User: The target is a bacterial BcpO-related WXXGXW repeat protein: MNPKRLHTALAGALLSLTLLSPAAEAARVVVKIGPPAARVEVRAGAPSPRHVWVGGYWRWDGRAHVWVAGGWQLPPRHRAVWVEGHWKKVRGGWTWVPGHWR

The starting antibody Fv, numbered sequentially along each chain, is: VH: QVQLVQSGAEVKKPGASVKVSCKASGYTFTNQEIHWVRQAPGQGLEYMGWILPNEGDTNYAQKFQGRVTMTRDTSISTVYMEVRRLRSDDTAVYYCATLGSVPAVWGQGTLVTVSS VL: DIVMTQSPSSLSASVGDRVTITCRASQNINNYLHWYQHEPGKAPKLLIYAANHLGGGVTSRFSGSGSGTDFTLTISTLQPEDFATYYCLQSYDDLWTFGGGTKVDIK

Advisor: All structures and binding effects here are model predictions, so experiments might show something different.

User: The first trial is VH N31D + VH W50I + VL S91T. VH N31 rests against target Q73, VH W50 grazes target R50, and VL S91 touches target S48 and hydrogen-bonds to target P47's backbone. Is this variant a stronger binder than the starting design?

Advisor: Yes, it is predicted to be far stronger and becomes the baseline. VH D31 keeps target Q73, VH I50 brushes target L74, and VL T91 keeps the hydrogen bond but loses target S48. VL Y92 eases off target P49. Shedding the bulky tryptophan may improve the fit, but no substitution is isolated.

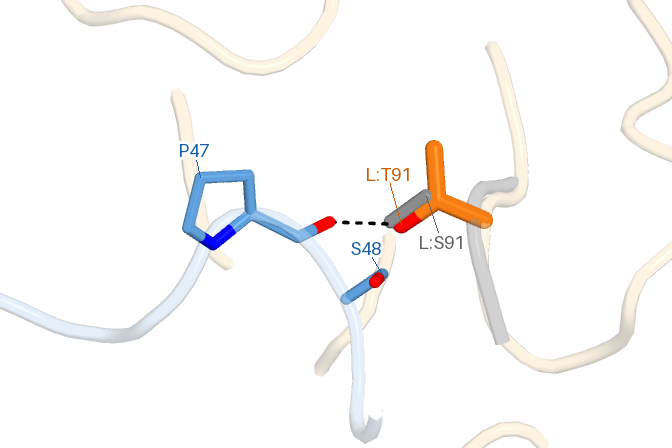
VL S91T beside target P47 and S48, with the old side chain gray, the new one orange and target residues blue. Here and below, any dashes link polar atoms that lie close in one sampled model; the text follows the consensus of the predictions, so the two can differ.

User: VH E55 lies against target P76 and forms a salt bridge with target R77, while VL Y92 skims target P49. Would VH E55P + VL Y92D hurt binding?

Advisor: Yes, it's predicted to hurt badly, so the baseline stays. No reliable bound structure emerges. Proline may distort the VH loop, or aspartate may be poorly suited to the nonpolar ring of target P49.

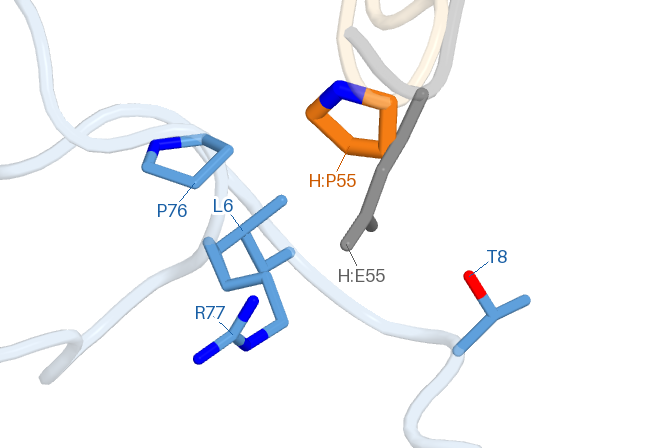
VH E55P with target P76 and R77.

User: VH G100 lightly touches target P47, H51 and W72, and VL Y32 lies along target P47, S48 and P49. Is binding lower or higher after VH G100S + VL Y32G?

Advisor: Predicted binding is much lower, and both are dropped. The antibody's placement is uncertain, but glycine removes an aromatic ring well suited to prolines, and serine may crowd a tight spot.

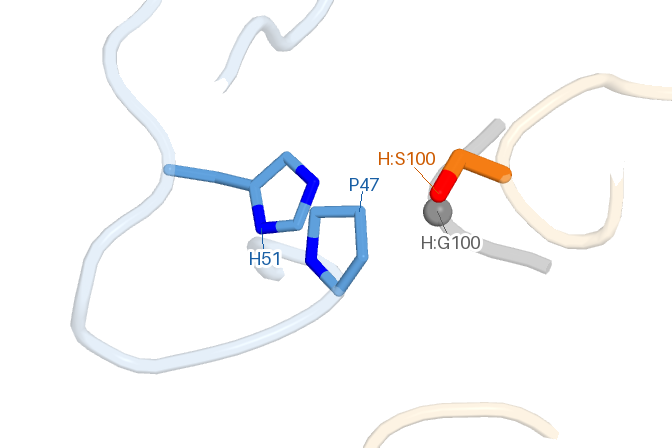
VH G100S with target P47 and H51.

User: VH I50 only brushes target L74, and VH T58 has no consistent target contact. Does VH I50V + VH T58S cost any binding?

Advisor: No, predicted binding holds, and the baseline is unchanged. Neither new residue steadily touches the target. VL Y49 gains target G45, while VH E55 loses packing against target R77, and VL Y32 against target P47. The trimmed methyl groups probably contribute little.

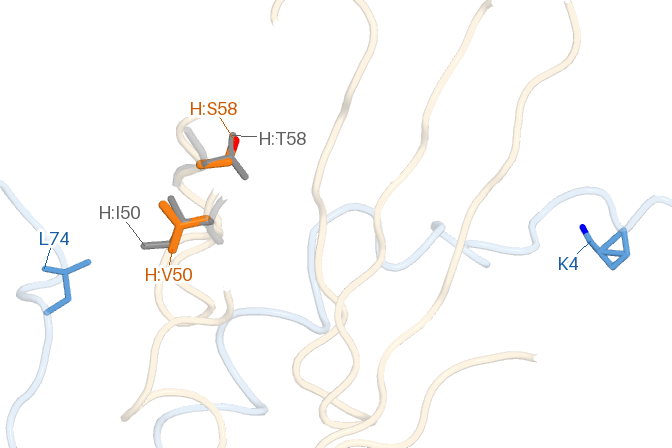
VH I50V + VH T58S with target K4 and L74.

User: VH L52 nestles against target L74 and P76, and VL Y92 grazes target P49. Is the VH L52S + VL Y92T variant a stronger binder than the baseline?

Advisor: No, it is predicted to be far weaker and is set aside. Its contacts cannot be read with confidence. A small, polar serine would plausibly cover that hydrophobic patch poorly, though losing the tyrosine may also matter.

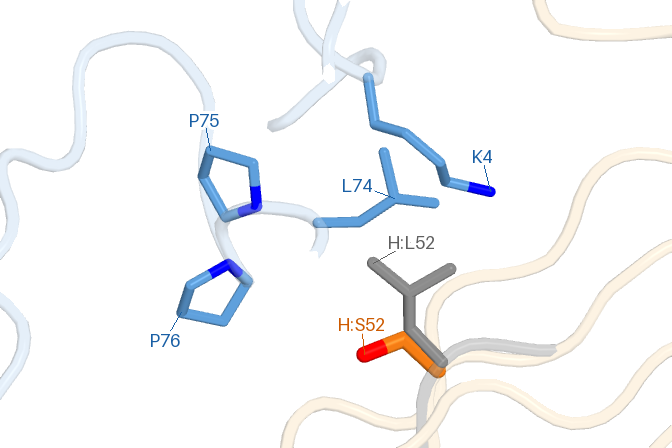
VH L52S with target L74, P75 and P76.

User: VL H53 sits against target A44. Would VL H53V hurt how the antibody sticks?

Advisor: Yes, it's predicted to hurt greatly, so histidine stays. There is no dependable model of this complex. The shorter, branched valine may fail to reach the surface that the flat ring covers.

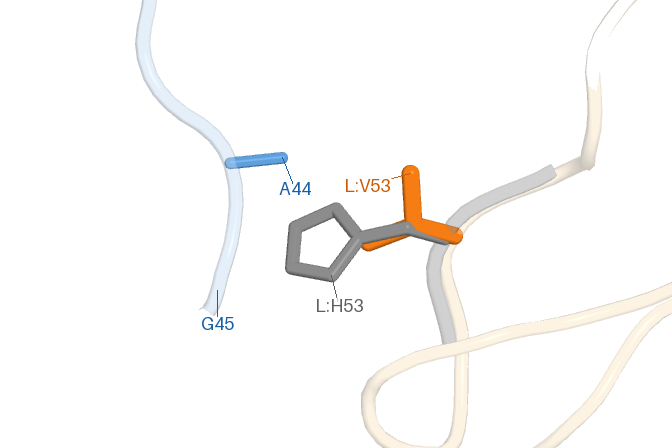
VL H53V with target A44 and G45.

User: VL T91 hydrogen-bonds to the backbone of target P47. Is binding lower or higher after VL T91I?

Advisor: Far lower in the prediction, so threonine stays. The bound arrangement is unresolved, but isoleucine lacks the hydroxyl that serine and threonine offer that backbone. The missing bond, perhaps with added bulk, likely explains the drop.

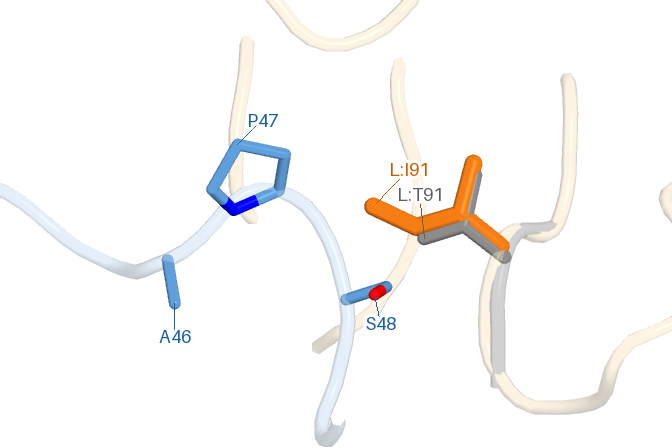
VL T91I with target A46, P47 and S48.

User: VH E55 touches target P76 and pairs with target R77, while VH D57 just reaches target P76. Does VH E55D + VH D57G cost anything?

Advisor: No cost is predicted, and the baseline stands. VH D55 only skims target P76, without the salt bridge, and VH G57 makes no lasting contact. The bridge therefore seems dispensable, and its loss alone is unlikely to explain the earlier proline variant.

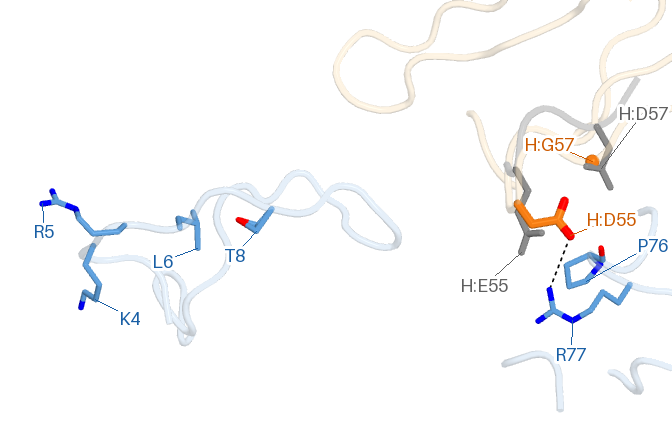
VH E55D + VH D57G with target residues including P76 and R77.

User: VL Y32 covers target P47, S48 and P49. Is the VL Y32F variant a stronger binder than the baseline?

Advisor: No, it is predicted to be equivalent, so tyrosine remains. Phenylalanine covers the same stretch plus target A46, while VH E55 loses packing against target R77. The ring appears to matter more than its hydroxyl.

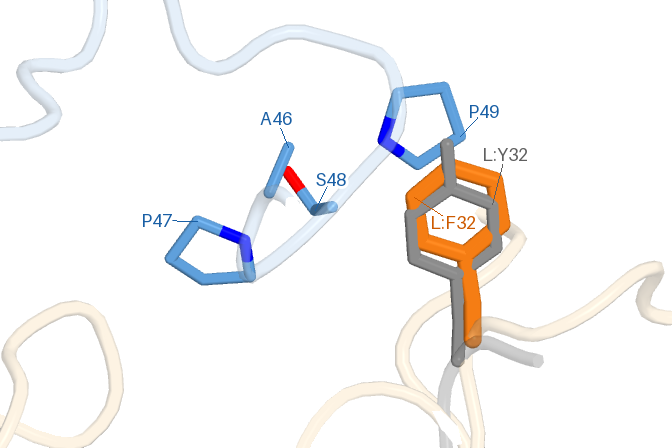
VL Y32F with target A46 through P49.

User: VH D31 leans on target Q73, and VL Y32 on that same proline-rich stretch. Would VH D31N + VL Y32F hurt binding?

Advisor: No real effect is predicted, and neither is carried forward. VH N31 still meets target Q73, and VL F32 again adds target A46. Since VL Y32F alone is neutral, the charge at VH 31 probably contributes little to the first trial's gain.

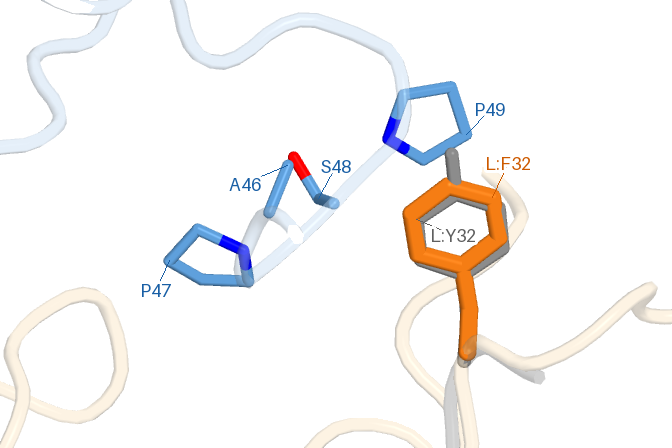
VL Y32F alongside target A46, P47, S48 and P49.

User: VL H34 presses against target P47 and hydrogen-bonds to its backbone. Is binding lower or higher after VL H34R?

Advisor: Predicted binding is higher, making this the new baseline. VL R34 only grazes target P47, while VL Y92 settles onto target P49. VH N54 loses its packing with target P76, and VH E55 its packing and salt bridge with target R77. These contacts, mostly losses, do not explain the gain.

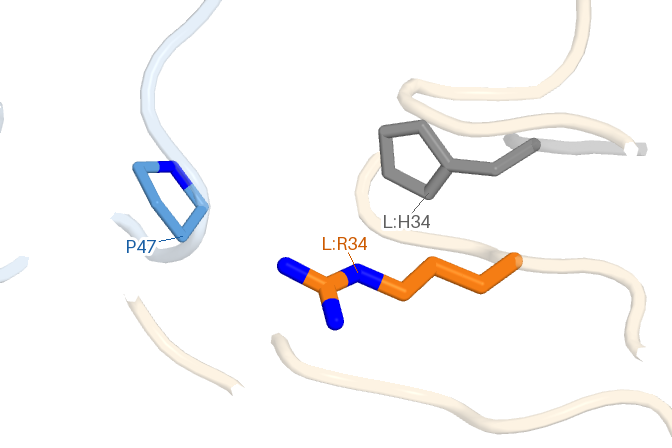
VL H34R with target P47.

User: VH G100 skims target P47, H51 and W72, VL Y32 covers target P47 through P49, and VL D94 forms a salt bridge with target R50. Does VH G100R + VL Y32T + VL D94N cost any binding?

Advisor: Yes, a large loss is predicted, and the baseline stays. No trustworthy placement emerges. Crowding by arginine, removal of the aromatic ring and loss of the negative charge could each contribute.

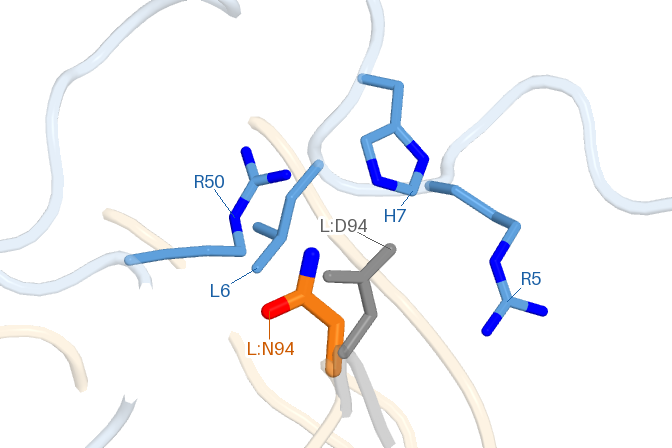
VL D94N with target R5, L6, H7 and R50.

User: VH D31 contacts target Q73, VL D94 pairs with target R50, and VL W96 brushes target P47, S48 and H51. Is the VH D31N + VL D94S + VL W96L variant stronger than the baseline?

Advisor: No, it is predicted to be weaker and is not kept. VH N31 retains target Q73, VL S94 scarcely reaches target R50, and VL L96 has no stable contact. The antibody shifts, and VH Q32 gains a hydrogen bond to target W72's backbone. Since VH D31N seems neutral, the lost salt bridge or tryptophan is the likelier cause.

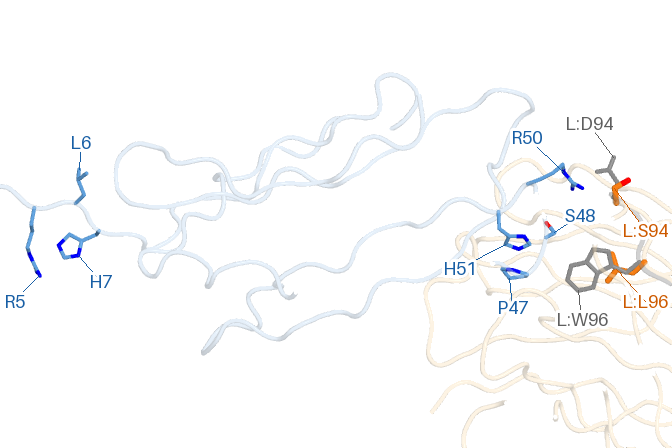
VL D94S + VL W96L with target P47, S48, R50 and H51.

User: VH D57 grazes target P76, VL T91 bonds to target P47's backbone, and VL L95 has no regular target partner. Would VH D57Y + VL T91I + VL L95F hurt binding?

Advisor: Yes, it's predicted to hurt severely, leaving the baseline in place. The new contacts are too uncertain to describe. VL T91I, already damaging alone, may be enough, so the two aromatic substitutions cannot be judged.

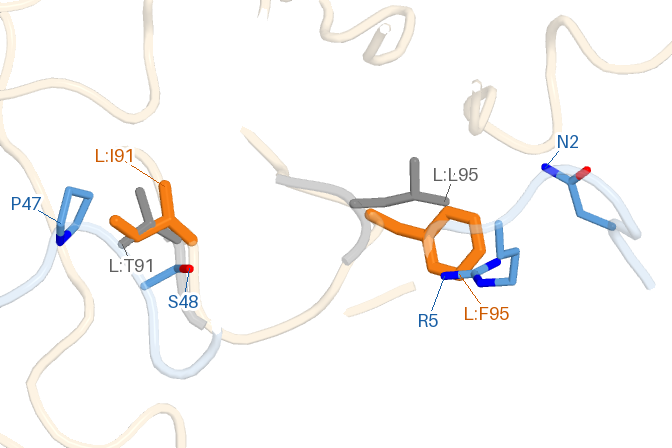
VL T91I + VL L95F with target N2, R5, P47 and S48.

User: VH L52 rests on target L74, and framework residue VL Y49 on target A44. Is binding lower or higher after VH L52I + VL Y49E?

Advisor: Higher, by prediction, and both join the baseline. VH I52 keeps target L74, while VL E49 only brushes target A44. The antibody shifts, VH Q32 hydrogen-bonds to target W72's backbone, and VH N54 and E55 gain packing against target P76. That repositioning may explain the gain, though neither substitution can be credited alone.

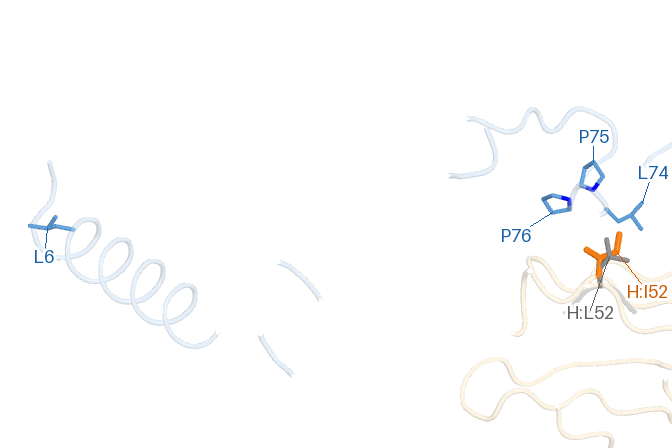
VH L52I with target L74, P75 and P76.

User: Which design is best overall?

Advisor: The one carrying VH N31D + VH W50I + VH L52I + VL H34R + VL Y49E + VL S91T. It is predicted to bind far better than the start, with moderate confidence in its interface.

Its sequence is: VH: QVQLVQSGAEVKKPGASVKVSCKASGYTFTDQEIHWVRQAPGQGLEYMGIIIPNEGDTNYAQKFQGRVTMTRDTSISTVYMEVRRLRSDDTAVYYCATLGSVPAVWGQGTLVTVSS VL: DIVMTQSPSSLSASVGDRVTITCRASQNINNYLRWYQHEPGKAPKLLIEAANHLGGGVTSRFSGSGSGTDFTLTISTLQPEDFATYYCLQTYDDLWTFGGGTKVDIK

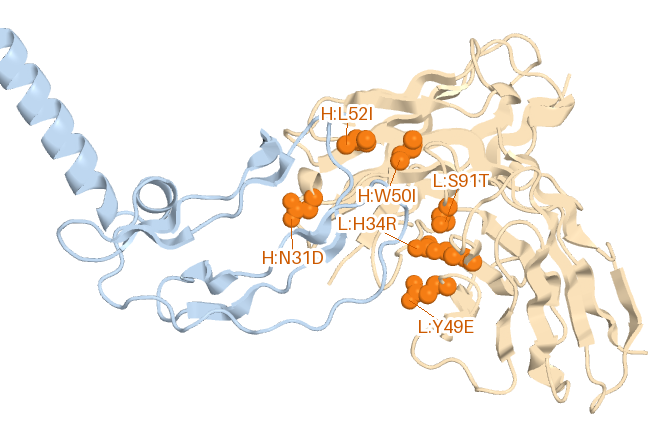
The final complex, with the target pale blue, the antibody pale orange and substituted side chains as orange spheres.

User: What does this target want from a binder?

Advisor: Along the target loop from A44 to R50, the predictions favor a small hydroxyl-bearing residue at VL 91, histidine over valine at VL 53, and arginine over histidine at VL 34. An aromatic ring at VL 32 and an acid at VL 94, facing target R50, also look useful.

Along target W72 to P76, they favor a branched hydrophobic residue at VH 52 against target L74. VH Q32 and E33 supply modelled hydrogen bonds to target W72 and H51, respectively, though neither is varied. The charge at VH 31 and the salt bridge to target R77 seem optional.

The predictions argue most directly against isoleucine at VL 91 and valine at VL 53. Proline at VH 55, serine at VH 52, enlarging VH G100, and removing the rings at VL 32, 92 or 96 look risky too, but that evidence comes only from combined substitutions.